# Designing a minibinder for Pam3 gp18

The target is the cyanophage baseplate Pam3 plug gp18 domain-containing protein.

Target sequence: MAEELNIEGDPLVVEIKDYQIEGFNYRLHSWYSNRLGWNVSIYDTDNVAILTGINLISEFSNLTWKYSRKTHDLFEGDLFLINKQDNYDTPLTSDNFGQDNEWGLFYLTNSDQVDLGINKR

Starting binder: SFELIKELENLLEYAEDVVEAIENASPEEYEKFKEVHRGIVRDLVEKAMSYQDNKDKFSEEEKAEINELLKELFDLKNFIWELIEELEREAQ

Co-folded model of the target and the binder:
């Protein structure tokens, strides 16, 4: 079942929140880099890096797949940047990302991806 | 407060020194830098979460400065990790 992560998306603030994803706890860092735009990094709750440097830039913005080469299959599913208005012509900006905004970060299980026709890796 | 701002400035300076150290390192040293990075991240996250829990103790001017320092540090921690991964690839 697709689940949006509750990120506030304030471009002035670094946000650190713990999320339970399929029974395991992860620590997400999200922030708007003045240089690079929106960034997300995933750590465990002991602050060991899992997947860093997820830069949310693309208007096609649906892929964490390019980072899977270094994972140990720690997730059963994947994280996706999704336009909640289904309007992929809208660029991602400092002001339109987050739970209450047009672009959101979602966790999609393998089943969710099959149901949506997304090829996971 | 001024104490947190100074601590973040010191951490930023240290993290910049770590960047320089990695740029001058041999590829085989990547494992030790992973441990250095973990220490930086732990310190940074602890400070950031403590700040988040205690925001009402800071003026608006202090919060703006802390927020900017944190954003710089979070950019830099990612950059450090990228450099370490590049070093690791060169070692293989």
């Amino acid at each position: 079942m697709a689940e949006e992560l509750n990120i506030e998306g304030d471009p002035l603030v670094v946000e650190i929140k713990d999320y339970q994803i399929e029974g395991f706890n992860y620590r997400l860092h999200s922030w708007y880099s003045n240089r690079l735009g929106w960034n997300v990094s995933i750590y465990d709750t002991d602050n060991v890096a899992i997947l860093t440097g997820i830069n949310l830039i693309s208007e096609f913005s649906n892929l964490t797949w390019k980072y899977s080469r270094k994972t140990h299959d720690l997730f059963e599913g994947d994280l996706f940047l999704i336009n909640k208005q289904d309007n992929y012509d809208t660029p991602l900006t400092s002001d339109n990302f987050g739970q209450d905004n047009e672009w959101g970060l979602f966790y999609l299980t393998n089943s969710d991806q099959v149901d949506l026709g997304i090829n996971k890796r | 407060s001024f104490e947190l701002i100074k601590e973040l400035e010191n951490l930023l300076e240290y993290a910049e020194d770590v960047v320089e150290a990695i740029e001058n390192a041999s590829p085989e040293e990547y494992e030790k830098f992973k441990e250095v990075h973990r220490g930086i991240v732990r310190d940074l996250v602890e400070k950031a979460m403590s700040y988040q829990d205690n925001k009402d103790k800071f003026s608006e001017e202090e919060k703006a400065e802390i927020n900017e320092l944190l954003k710089e540090l979070f950019d830099l921690k990612n950059f450090i990790w990228e450099l370490i991964e590049e070093l690791e690839r060169e070692a293989q």

All structures and effects on binding described here are computed by a model rather than measured.

## Trial 1

Q: What happens with E68->D and E85->N, both on helix 3 of the starting binder, our first parent?

A: The variant is a poorer predicted binder, so the parent stays. Binder E68 hydrogen-bonds to target N34, and binder E85 forms a salt bridge with target K70. Neither replacement holds a steady contact. Lost reach is a likely reason, as both are shorter, and asparagine also lacks the negative charge.

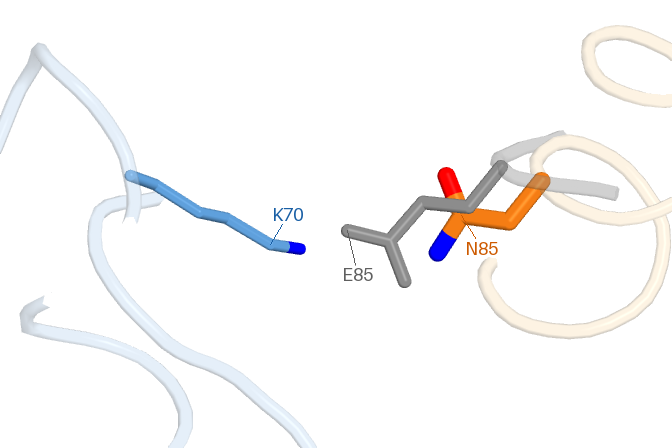
E85->N beside target K70, with the old side chain gray, the new one orange and the target blue. In every panel, a dashed line is a polar contact in that particular model; the discussion ignores those that don't recur across predictions.

## Trial 2

Q: How does V45->N on helix 2 fare alongside N78->Q on helix 3?

A: The pair gives a far poorer predicted binder and is dropped. In the parent, V45 rests on target I16, while binder N78 touches target W31 and hydrogen-bonds to target S41. The variant cannot be placed reliably on the target. A polar amide may suit the isoleucine badly, or glutamine may be too long for the serine bond.

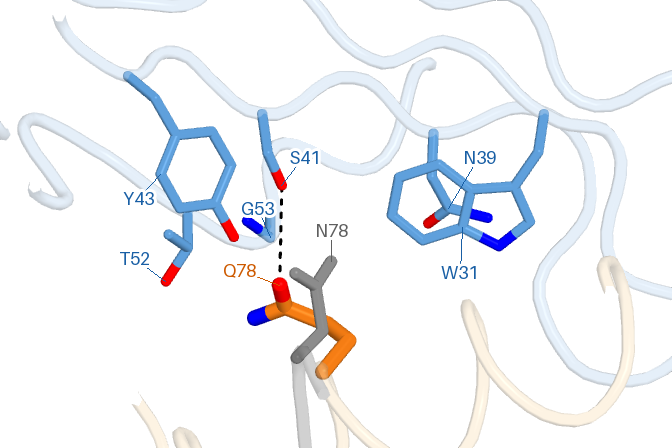
N78->Q among target residues including W31, S41 and Y43.

## Trial 3

Q: What about two conservative swaps on helix 2, R38->K and Q52->N?

A: This is a better predicted binder, and it becomes the parent. The lysine lies against target V48, as the arginine did. Binder Q52 only grazes target V14, E15 and I16, whereas the shorter asparagine hydrogen-bonds to the V14 backbone. Binder N67 also gains a bond to the backbone of target L12. These bonds to one target loop may explain the gain, though neither swap is tested alone.

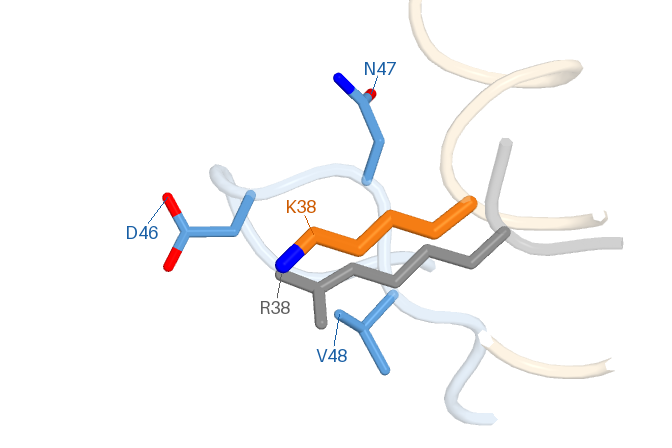
R38->K next to target D46, N47 and V48.

## Trial 4

Q: What do valines do on helices 2 and 3, with M49->V and F74->V?

A: They make a much poorer predicted binder, and the parent stands. Binder position 49 loses its contact with target I16. Binder F74 spans target V14, I16, H29 and W31, but valine reaches only V14 and W31. The binder also loses its hydrogen bonds to target N34. Valine is probably too small to cover this largely hydrophobic patch.

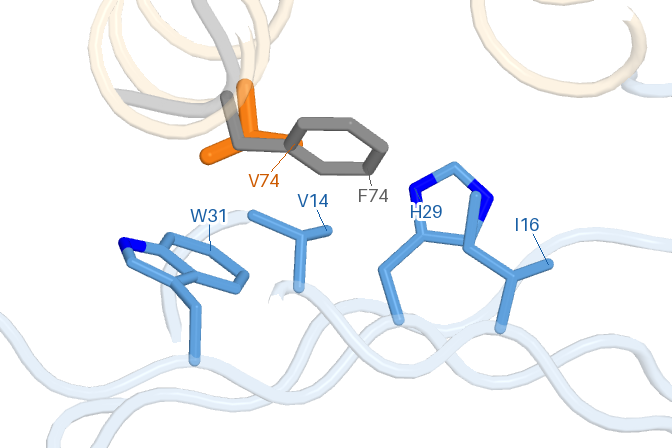
F74->V with target V14, I16, H29 and W31.

## Trial 5

Q: What follows from N67->I and F74->W on helix 3?

A: A far poorer predicted binder results, and neither swap is kept. Isoleucine touches target L12 and V13, but its side chain cannot make asparagine's bond to the L12 backbone. Tryptophan keeps phenylalanine's partners and adds a hydrogen bond to target H29. Binder K77, however, stops packing against target H29 and Y43, though it gains a bond to Y43. The larger ring may displace the lysine, or the lost backbone bond may matter more.

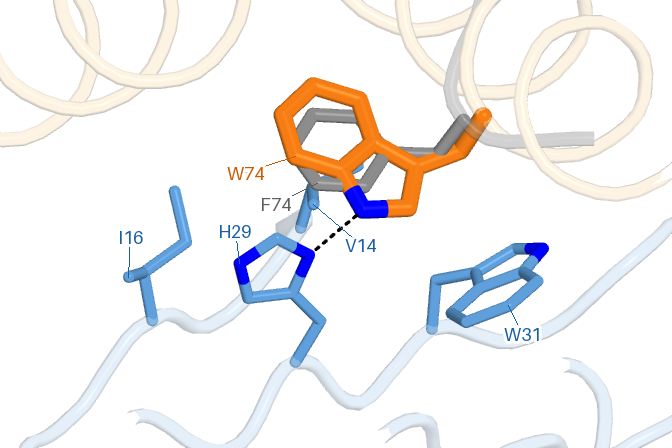
F74->W facing target V14, I16, H29 and W31.

## Trial 6

Q: How do the hydrophobic swaps V41->L and F74->M compare with the parent?

A: The parent stays, because the variant is a much poorer predicted binder. Binder V41, on helix 2, normally sits against target Y43 and N47, while binder F74 covers the patch around target W31. No dependable arrangement emerges for the new side chains. Leucine may crowd its site, or flexible methionine may be a weak substitute for a flat ring.

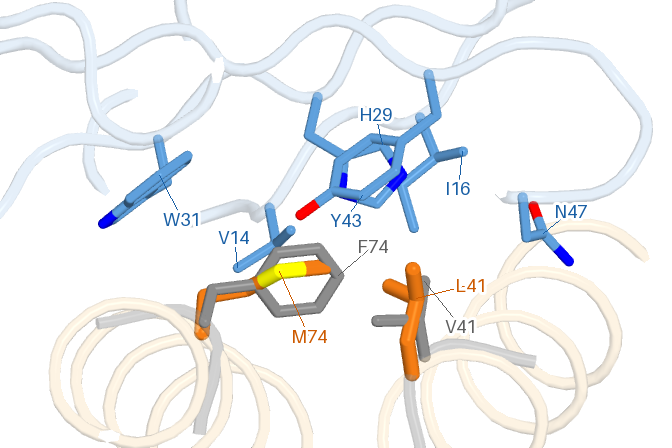
F74->M and V41->L with target V14, I16, H29, W31, Y43 and N47.

## Trial 7

Q: Suppose we combine K38->G on helix 2 with K77->R on helix 3?

A: We get a far poorer predicted binder and keep the parent. There, K38 leans on target V48, while binder K77 hydrogen-bonds to target H29 and lies along that ring and target Y43. The variant's contacts are uncertain. Glycine has no side chain to pack and tends to loosen helices, and arginine's broad tip may fit badly beside the rings.

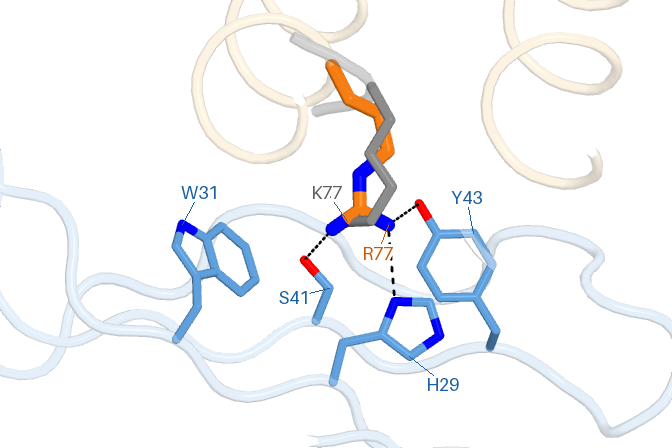
K77->R near target H29, W31, S41 and Y43.

## Trial 8

Q: And L70->G with K77->Y, both on helix 3?

A: This too is a much poorer predicted binder, and it is set aside. Binder L70 only brushes target V14, but glycine there could destabilize the helix. A rigid tyrosine may be unable to copy lysine's fit against target H29 and Y43. With no trustworthy placement of the variant, both ideas remain guesses.

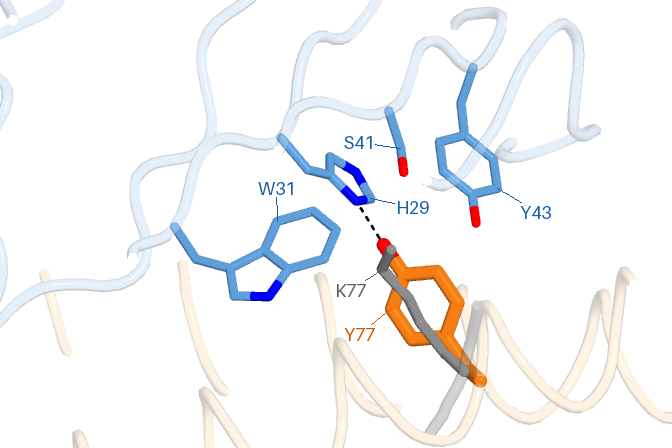
K77->Y near target H29, W31, S41 and Y43.

## Trial 9

Q: Where do M49->A and F74->Q take the design?

A: They yield a far poorer predicted binder, leaving the parent in place. Both original side chains touch target I16, and the model cannot settle on a complex for their replacements. Alanine is short and glutamine polar, so the pair plausibly strips hydrophobic cover from the target's strands.

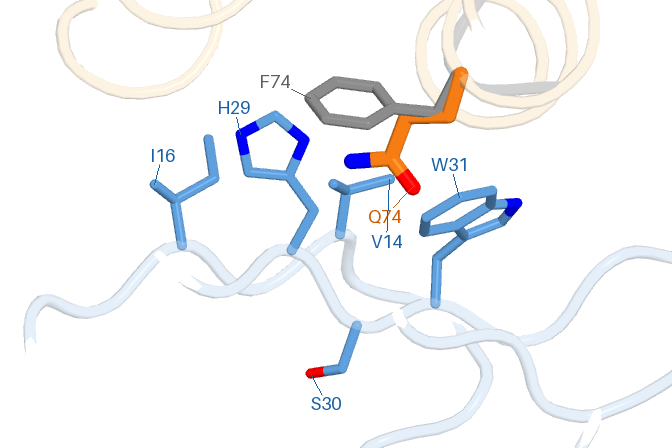
F74->Q, overlaid on the parent's pose, with target V14, I16, H29, S30 and W31.

## Trial 10

Q: What is the effect of L70->W and D75->M on helix 3?

A: The design becomes a much poorer predicted binder, so both are discarded. Binder D75 hydrogen-bonds to target W31 and S33, whereas methionine rests on target L36. The new tryptophan makes fuller contact with target V14, but binder E68 and K71 lose their bonds to target N34. The added packing apparently fails to repay the lost polar contacts.

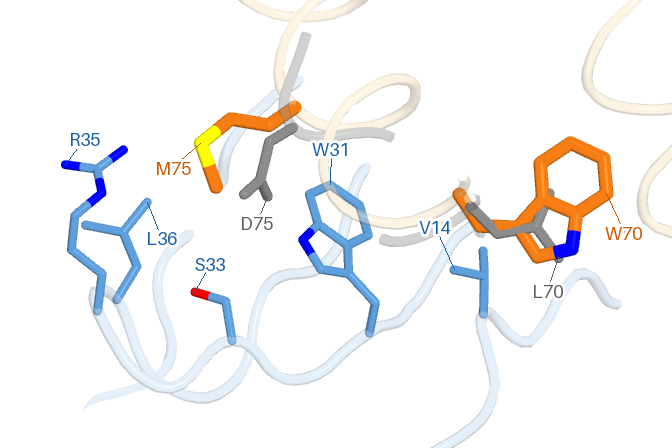
D75->M and L70->W with target V14, W31, S33, R35 and L36.

## Trial 11

Q: How does the parent respond to K38->E with L70->G?

A: The variant is a far poorer predicted binder and is not carried forward. Its position on the target is unresolved, so the fate of the lysine's contact with target V48 is unknown. Glutamate might be repelled by nearby target D46, or glycine might weaken helix 3, as suspected in trial 8.

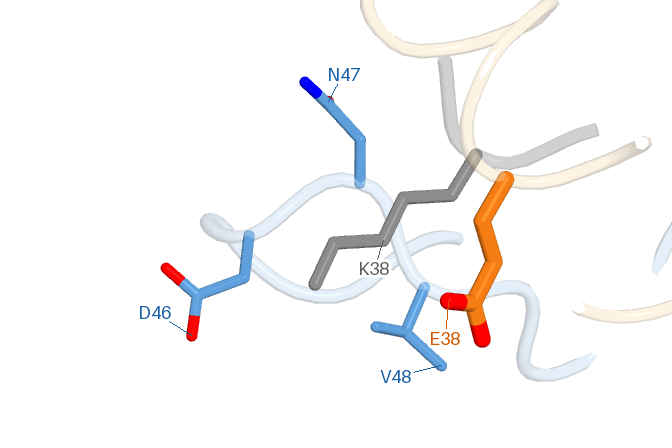
K38->E beside target D46, N47 and V48.

## Trial 12

Q: What comes of R42->Y on helix 2 and N67->R on helix 3?

A: Out comes a much poorer predicted binder, and the parent remains. Binder R42 scarcely meets target N47, while binder N67 touches target L12 and bonds to its backbone. The new contacts cannot be read with confidence. Arginine may be too long for that close approach, although the tyrosine could also be responsible.

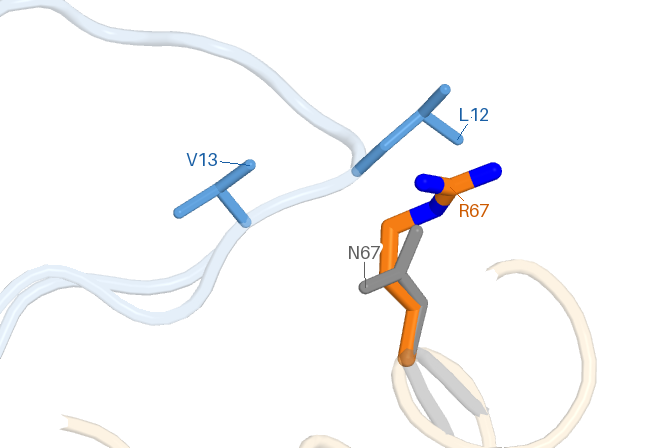
N67->R, superimposed on the parent's pose, with target L12 and V13.

## Trial 13

Q: What if two tryptophans enter, through V41->W and L70->W?

A: Together they make a far poorer predicted binder, which is dropped. The model finds no convincing way to dock it. A bulky ring may not fit where valine meets target Y43 and N47. The other tryptophan, replacing a light touch on target V14, also appears in trial 10 and may share the blame.

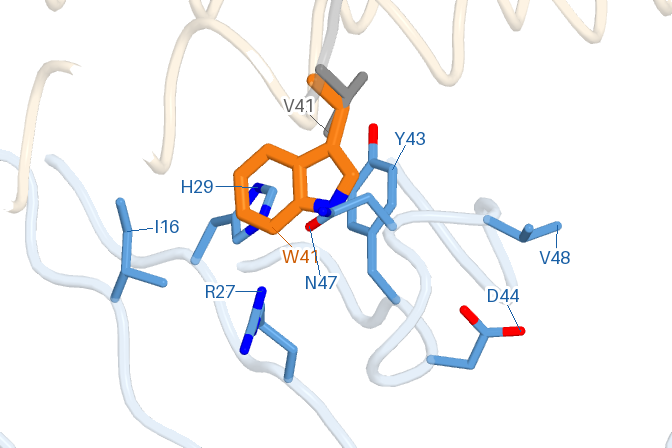
V41->W, laid onto the parent's pose, among target residues including I16, H29, Y43 and N47.

## Trial 14

Q: How do D75->E and W81->M on helix 3 turn out?

A: As a predicted binder the variant is much poorer, so the parent holds. Binder D75 bonds to target W31 and S33, and binder W81 covers target A49 and T52. Where the replacements sit is unclear. Glutamate keeps the charge but may overshoot its partners, and methionine offers less packing surface.

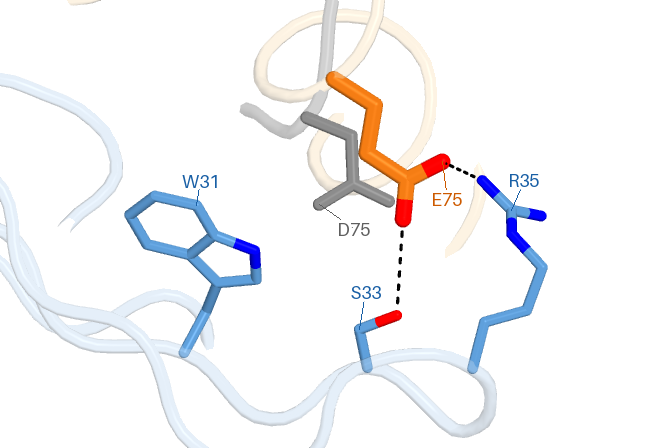
D75->E with target W31, S33 and R35.

## Trial 15

Q: What happens when R42->N accompanies F74->V?

A: The result is a far poorer predicted binder, and neither swap stays. Binder N42 gains packing and a hydrogen bond with target N47. Yet valine again misses target I16 and H29, and binder M49, N52 and E68 all lose contacts. The resemblance to trial 4 suggests that removing the phenyl ring is the main cost.

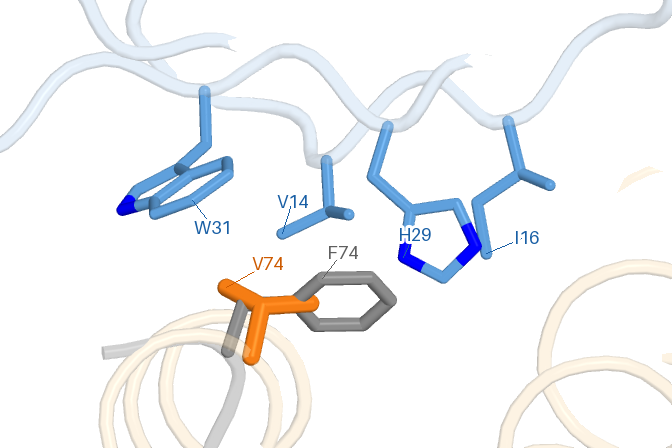
F74->V amid target V14, I16, H29 and W31.

## Trial 16

Q: What do two acidic swaps, R42->E and N78->D, bring?

A: They give a better predicted binder, which takes over as the parent. Binder E42 settles against target N47, which arginine only skimmed. Binder D78 gives up packing on target W31 but keeps the bond to target S41. It also touches target T52 and adds hydrogen bonds to target Y43 and the target's G53 backbone. A compact carboxylate seems well suited to this cluster of donors, though either swap could supply the gain.

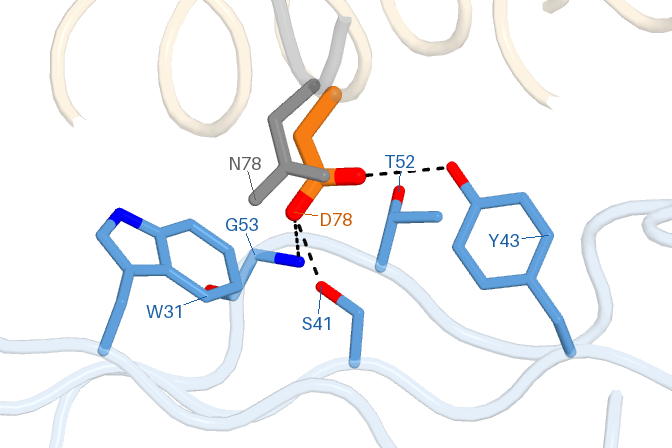
N78->D with target W31, S41, Y43, T52 and G53.

## Trial 17

Q: How about K55->L on helix 2 with L70->I on helix 3?

A: Predicted binding is about the same, and the parent is retained. Binder position 55 hardly reaches target V13 with either side chain. Isoleucine meets target V14 more fully than leucine does, without evident benefit. Both positions appear to lie at the interface's edge.

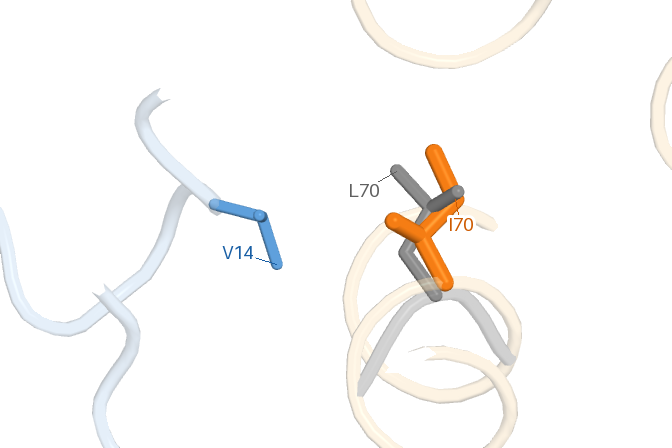
L70->I beside target V14.

## Trial 18

Q: What results from E68->Q and D78->P on helix 3?

A: The variant is a poorer predicted binder, so the parent is unchanged. Glutamine loses the hydrogen bond to target N34. Proline nestles against target W31, T52 and G53 but makes none of aspartate's hydrogen bonds. Those losses probably contribute, and proline may also strain the helix.

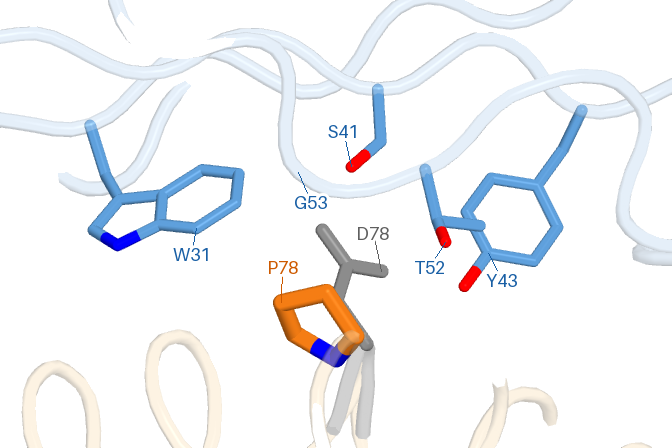
D78->P with target W31, S41, Y43, T52 and G53.

## The final design

The best design comes from trial 16. It carries R38->K, R42->E, Q52->N and N78->D, and is a far better predicted binder than the start.

Final sequence: SFELIKELENLLEYAEDVVEAIENASPEEYEKFKEVHKGIVEDLVEKAMSYNDNKDKFSEEEKAEINELLKELFDLKDFIWELIEELEREAQ

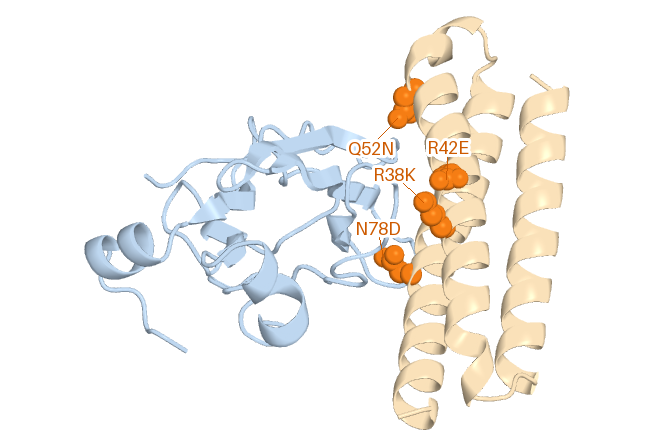
The final complex, with the target pale blue, the binder pale orange and side chains that differ from the start as orange spheres.

## What this target wants

The predictions favor a hydrophobic center, with binder F74 over target V14, I16, H29 and W31, and binder V45 and M49 on target I16. Nearby, the binder's H37 and compact V41 meet target Y43, and its broad W81 covers target A49 and T52.

Around that center, they favor polar side chains of matching reach. Short ones serve at binder N52 and N67, along the target's L12 to V14 loop, at binder D75, facing target W31 and S33, and at binder D78, facing target S41, Y43 and G53. Longer ones link binder E68 and K71 to target N34, binder K77 to target H29, and binder E85 to target K70. Binder K38 and E42 rest on target V48 and N47, respectively.

The predictions disfavor replacing binder F74, enlarging binder V41, putting glycine or proline in these helices, and trading hydrogen bonds for extra packing. Because every swap comes paired with another, each preference at a single position remains an inference.